# Mutating a helical minibinder against a Nif11 domain protein

The target was a Nif11 domain-containing protein from Planctomycetaceae: MSNGEAAAQEEMVQALYAFGAEKMRDGASSQQVQAALMEEGVDQETSEMIVSQLSEARDSQQKEAAQKNMMFGALWCIGGMERG

The starting binder was a 76-residue miniprotein: SSLLDKMIEVGRRMIELYAKEGKPKIVQITEKIINIAENEEDADALEELEKEAEEEGNEAVAMYASMMKKILRKRN

Computed backbone of the complex, before any changes:
């Protein structure tokens, strides 16, 4: 995988997390953030992963390094779920 | 801001990235995706661009086209 592809994939994942994080800061529950992502067109499995990661990050400051590894996993799910 | 707006900005950063790598075909594909999204054109046009990115071997831009297609379909 080229350096450019990894960076591009990371940008897409960060946009999804930023959208969800903004909703949570505005007081949305995890279920409301999941619904908002799906209303924007994000499939259910990807939306659930993003919400799970955001909820864990809010609950624990110590999980930032683990979240990076899981972000790459979430990107692969997005690519695999496009036909669904 | 909306997810669509955030994804358009992602596309602009991808254009900068691939231009520095000297990949003008990928830049052209990405520019077309952004133009469709900015003008809220028919999301089905993104299917061809997704396939073009796959033919160029660029999985990231193919994923970008697919995600943008899904976002635009909800807005139509």
């Amino acid at each position: 995988m080229s350096n450019g592809e990894a960076a591009a994939q990371e940008e897409m994942v960060q946009a999804l997390y930023a959208f969800g994080a903004e909703k949570m800061r505005d007081g949305a529950s995890s279920q409301q953030v999941q619904a908002a992502l799906m209303e924007e067109g994000v499939d259910q499995e990807t939306s659930e992963m993003i919400v799970s990661q955001l909820s864990e990050a809010r609950d624990s400051q110590q999980k930032e390094a683990a979240q990076k590894n899981m972000m790459f996993g979430a990107l692969w799910c997005i690519g695999g779920m496009e036909r669904g | 801001s909306s997810l669509l707006d955030k994804m358009i900005e992602v596309g602009r950063r991808m254009i900068e990235l691939y231009a520095k790598e000297g990949k003008p075909k990928i830049v052209q594909i990405t520019e077309k995706i952004i133009n469709i999204a900015e003008n809220e054109e028919d999301a089905d046009a993104l299917e061809e661009l997704e396939k073009e990115a796959e033919e160029e071997g660029n999985e990231a831009v193919a994923m970008y086209a697919s995600m943008m297609k899904k976002i635009l379909r909800k807005r139509n």

The site ran along a target helix, from G4 and E5, past A8, E11, M12, A15, L16 and F19, to E22. Nearby lay the target's acidic E39 and E40 and the loop after them. The binder approached with helices 1 and 4.

Every structure and binding effect here was predicted by computer, and none was measured. Mutations are always in the binder, and each mutant was made from and compared with the template, the best design up to that point.

## 1. L17->Y + E50->K + K74->E

L17 in helix 1 rested on target G4, and K74 in helix 4 lay against target E39, E40 and G41. E50 had no lasting contact. The mutant was predicted to bind far less avidly than the template.

Y17 hydrogen-bonded to target E11, but E74 put a carboxylate beside the target's acidic pair. Repulsion there may have outweighed the new bond.

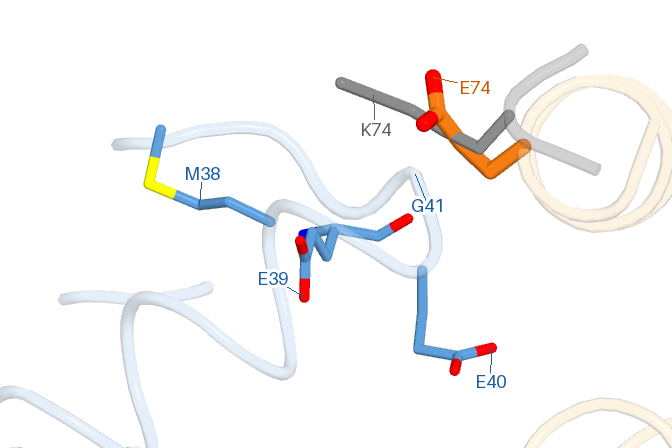
K74->E beside target E39, E40 and G41, with the old side chain gray, the new one orange and target residues blue. Throughout, dashed lines are the polar contacts of just the one model drawn; a bond that most other predictions lack is treated as absent in the text.

## 2. L3->E + A62->G

L3, near the start of helix 1, nestled against target L16, F19 and E40, while A62 made no stable contact. The computed verdict was strongly detrimental.

No reliable binding arrangement emerged. Glutamate probably suited neither the greasy surface nor the neighboring acid, and glycine may have loosened helix 4.

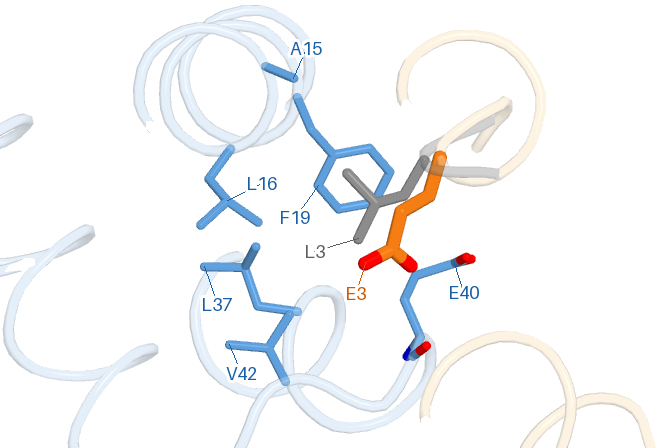
L3->E near target L16, F19 and E40, with the mutant laid onto the template's pose.

## 3. K6->R + E54->R + A62->V

K6 lay across target A18 and F19 and formed a salt bridge with target E22. E54 and A62 were not engaged with the target. These mutations were predicted to strengthen binding, and the mutant became the template.

R6 kept the same partners, and R54 and V62 gained none, so the contacts did not explain the improvement.

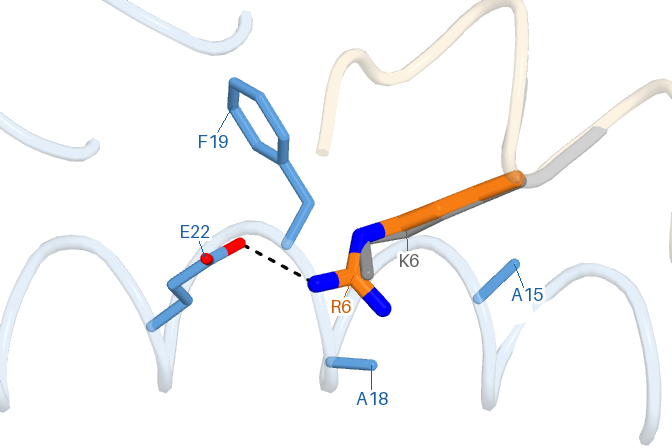
K6->R with target A15, A18, F19 and E22.

## 4. D44->E + K74->A

D44 in helix 3 had no regular partner, and K74 still lay along target E39 to G41. The predicted outlook for binding was positive, and both mutations were carried forward.

A74 touched only target E40, and E44 stayed out of contact. The lysine had shown no salt bridge despite its acidic neighbors, so a small, helix-favoring alanine may have cost little there.

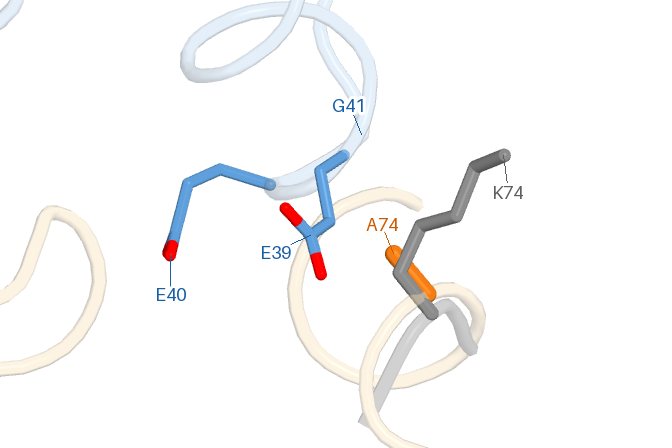
K74->A near target E39, E40 and G41, with the old binder laid onto the new pose.

## 5. R6->F + L17->Q + Y18->L

R6 bridged to target E22, while L17 and Y18 both rested on target G4. This mutant was expected to bind less avidly than the template.

F6 still covered target A18 and F19 but could not form the salt bridge. Q17 and L18 both fell away from the target. Weakening both ends of helix 1 was a plausible cause.

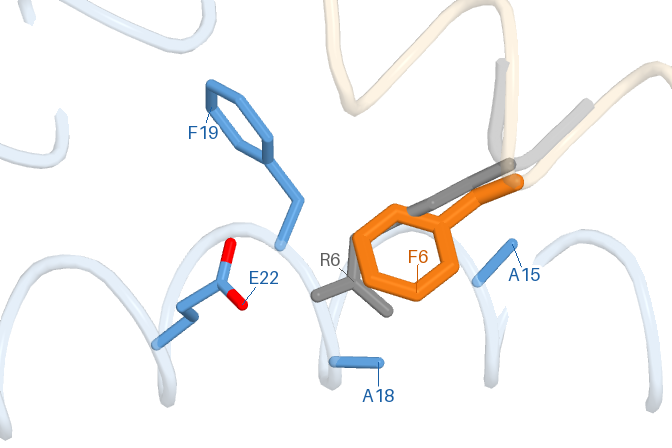
R6->F with target A15, A18, F19 and E22.

## 6. S2->I + L17->S + E59->Y

S2 grazed target F19, L17 sat on target G4, and E59 brushed target E5 and Q9. The modelled effect on binding was severely detrimental.

Y59 made a backbone hydrogen bond to target E5, but S17 lost contact and I2 only skimmed target E22. Binder S1 also lost its backbone bond to that glutamate, and binder N58 left target E5. Serine was probably too short and polar to replace leucine.

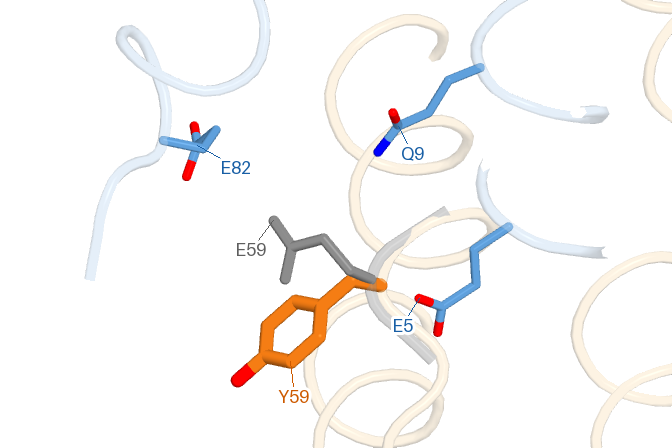
E59->Y near target E5, Q9 and E82.

## 7. R6->M + M7->G + M63->Y

R6 paired with target E22, M7 covered target M12 and A15, and M63 in helix 4 met target Q9 and M12. The calculations predicted a large loss of binding.

The binder could not be placed with confidence. Removing both the charge at 6 and the side chain at 7 likely stripped away central anchors, and tyrosine may have fitted poorly at 63.

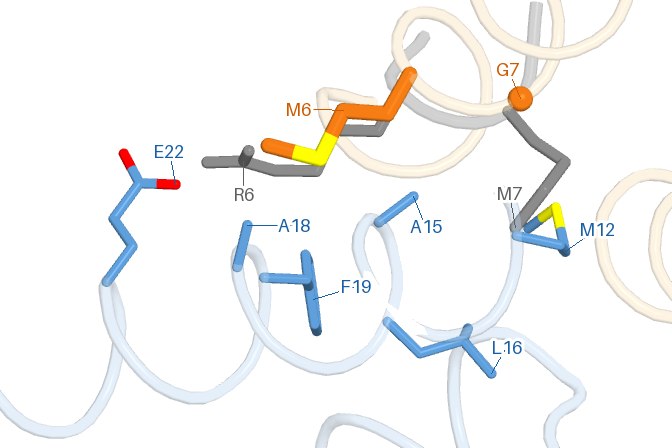
R6->M and M7->G with target M12, A15, L16, A18, F19 and E22.

## 8. M7->F + M14->I + N76->Q

M7 lay on target M12 and A15, M14 lay on target A8, and the terminal N76 had no steady partner. The computed outlook was favorable, and this mutant became the template.

F7 reached target L16 as well, while I14 stayed on target A8 and Q76 remained free. Binder L3 gained a backbone hydrogen bond to target E40, and binder L17 settled on target A7 and A8, although binder M67 left target L16. The ring may have filled the hydrophobic patch better, but its contribution was not isolated.

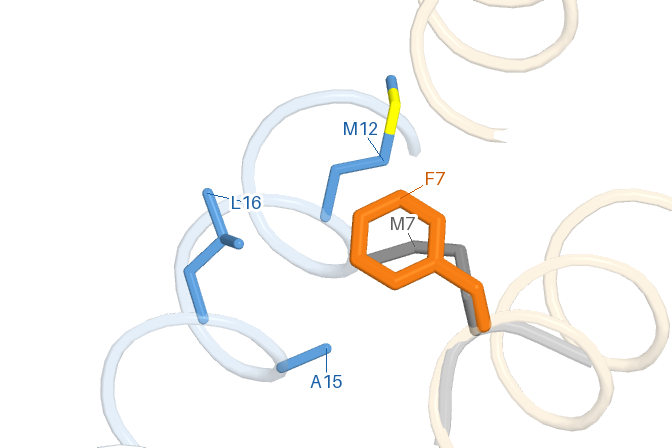
M7->F against target M12, A15 and L16.

## 9. Y18->R + A74->Q

Y18 covered target G4 and E5 and hydrogen-bonded to the latter's backbone, and A74 touched target E40. Binding was predicted to be weaker than the template's.

R18 kept only target G4, forming no salt bridge with the nearby glutamate. Q74 extended to target G41, while binder L3 lost its bond to target E40. The longer side chains perhaps unsettled the fit at both edges.

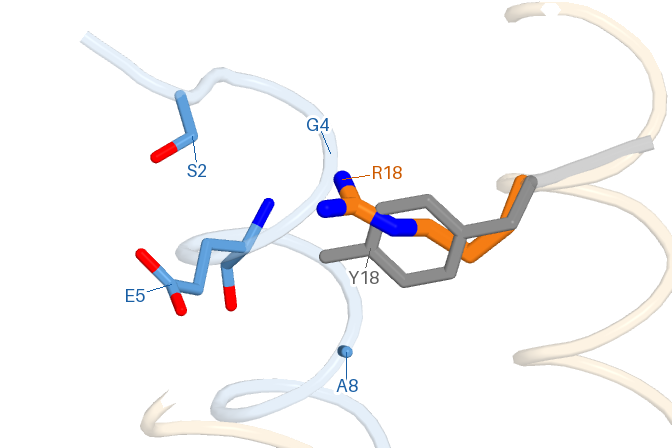
Y18->R near target S2, G4, E5 and A8.

## 10. L3->R + F7->W + A60->M

L3 and F7 together covered target M12, A15, L16 and F19, and A60 sat against target E5. The prediction came out heavily against this mutant.

No dependable complex was obtained. As in mutant 2, a charge had replaced L3, suggesting that this spot needed a nonpolar residue. The bulkier W7 and M60 could also have caused crowding.

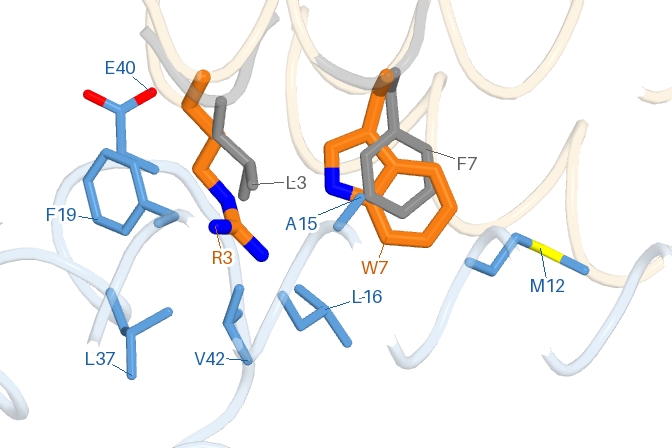
L3->R and F7->W near target M12, L16, F19 and E40, with the mutant laid onto the template's pose.

## 11. E21->T + I71->H

E21 hydrogen-bonded to the backbone of target G4, and I71 in helix 4 grazed target E40. In the model, the pair weakened binding.

T21 lost contact, while H71 bonded to the backbone of target E40. Binder L3 lost its own bond to that residue, binder F7 left target M12, and binder R13 lost its salt bridge to target E11. The new bond seemed to come at the expense of helix 1's fit.

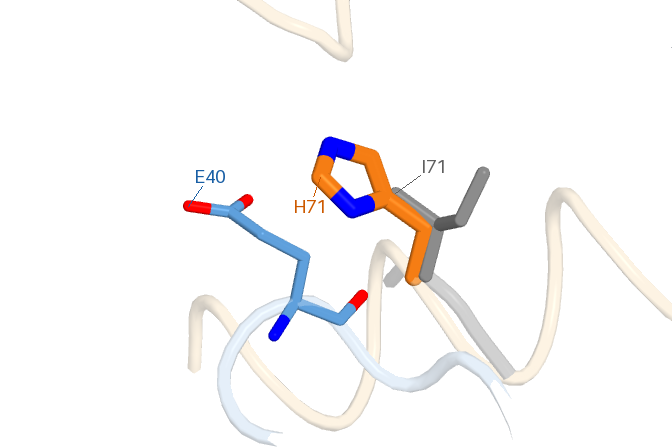
I71->H beside target E40.

## 12. R6->K + N58->D

R6 formed the salt bridge with target E22, and N58, in the loop before helix 4, touched target E5. The predicted outlook was neutral, and the template was kept.

K6 preserved the bridge and the packing, suggesting that either basic residue would serve. D58 brought a like charge close to target E5 with no evident penalty, perhaps because this edge was exposed to solvent.

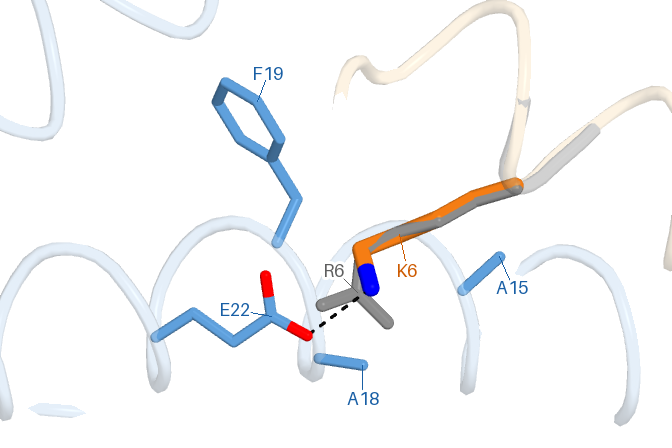
R6->K with target A15, A18, F19 and E22.

## 13. I15->V + D42->Y + K51->A

None of these residues, in helix 1, a loop and helix 3 respectively, made lasting contact with the target. The mutant was expected to bind about as well as the template, which stayed in place.

The replacements also stayed clear, which probably explained the tolerance, although binder Y18 slipped off target G4.

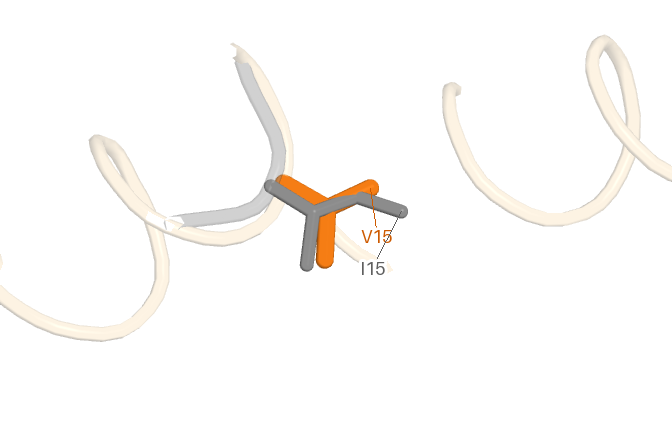
I15->V, with no target residue close enough to be drawn.

## 14. L17->F + E59->H + I71->Y

L17 lay on target A7 and A8, E59 brushed target E5 and Q9, and I71 skimmed target E40. The computed verdict was markedly unfavorable.

The binder shifted. H59 met target E5 and Y71 hydrogen-bonded to target E40, but F17 lost contact, and binder S1 and L3 lost their backbone bonds. The new rings may have levered helix 1 out of position.

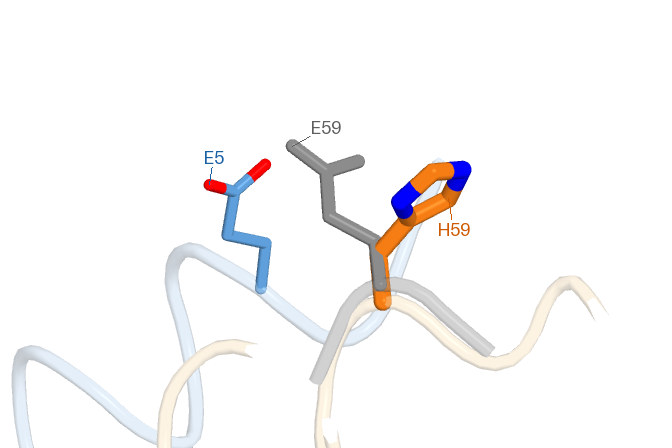
E59->H beside target E5, with the old binder laid onto the new pose.

## 15. L17->F + A74->L + R75->Q

L17 covered target A7 and A8, A74 rested on target E40, and R75 just reached the same glutamate. These mutations were predicted to weaken binding greatly.

This time F17 held both alanines and added target E11, whereas L74 only grazed target E40 and Q75 lost contact. Binder S1 again lost its bond to target E22. Leucine may have suited the acidic edge poorly, but the contacts did not fully explain so large a drop.

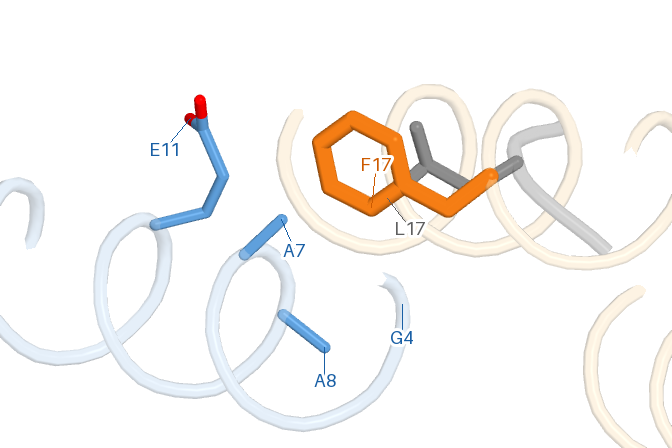
L17->F with target G4, A7, A8 and E11.

## 16. R13->Y + E21->Y + N58->M

R13 formed a salt bridge with target E11, E21 bonded to the backbone of target G4, and N58 touched target E5. The modelled outlook was essentially unchanged, and the template was retained.

Y13 and Y21 traded their polar bonds for packing on the same partners, and M58 scarcely reached target E5. Binder L17 lost its contacts, but binder Y18 and A60 gained hydrogen bonds to target E5, which may have compensated.

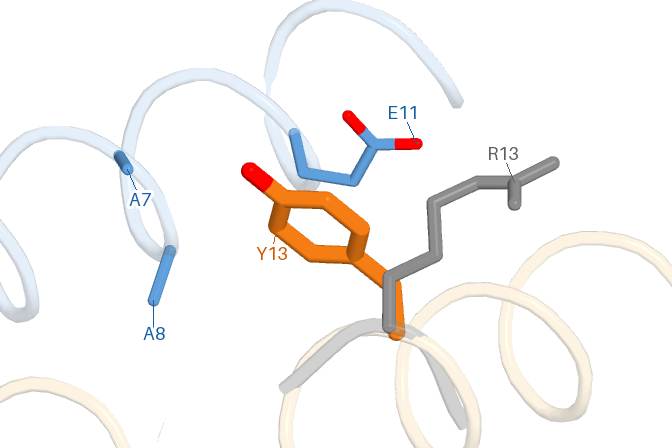
R13->Y near target A7, A8 and E11.

## 17. N35->E + N58->A + K70->N

N35 in helix 2 had no stable contact, N58 lay on target E5, and K70 brushed target E40, G41 and D43. Predicted binding was about equal to the template's, so these mutations were not kept.

E35 remained free, and A58 and N70 made only glancing contacts. Binder Y18 lost its hold on target G4 and E5, while binder M67 regained target L16. The mutated positions were probably too peripheral to matter much.

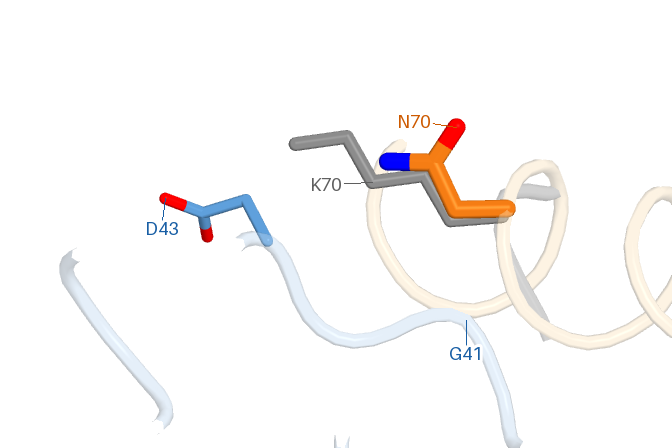
K70->N near target G41 and D43.

## The resulting design

The best design was mutant 8, predicted to bind far better than the start through a confidently modelled interface. It carried K6->R + M7->F + M14->I + D44->E + E54->R + A62->V + K74->A + N76->Q.

Its sequence was: SSLLDRFIEVGRRIIELYAKEGKPKIVQITEKIINIAENEEDAEALEELEKEAREEGNEAVVMYASMMKKILRARQ

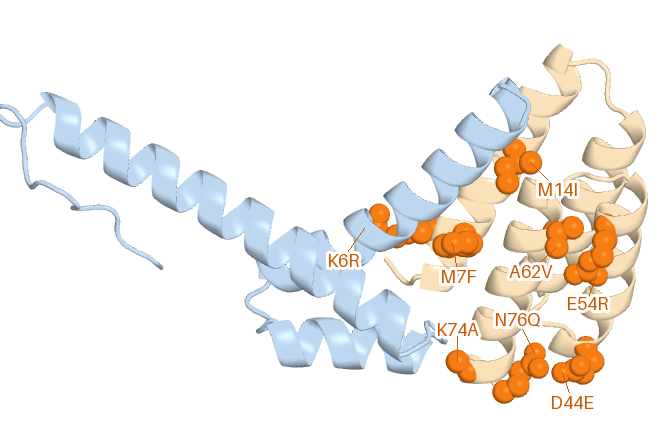
The final complex, with the target pale blue, the binder pale orange and side chains that differ from the start as orange spheres.

## What this target wants

The predictions favored a nonpolar stripe on binder helix 1. L3 and F7 covered target M12, A15, L16 and F19, and V10, I14 and L17 continued toward target A8. From helix 4, M63 and Y64 closed in on target M12. They also favored arginine or lysine at binder position 6, facing target E22, and a small alanine at 74, beside target E40.

The predictions disfavored mutants with a charge at binder position 3, glycine or tryptophan at 7, a ring at 71, or glutamate, glutamine or leucine at 74. Every mutant replacing L17, Y18 or E59 also fared worse. Binder position 58 was permissive, and the salt bridge from R13 appeared replaceable. Because mutations always came in groups, these preferences remain inferences, but the broad lesson was that a new hydrogen bond at the rim seldom made up for disturbing helix 1.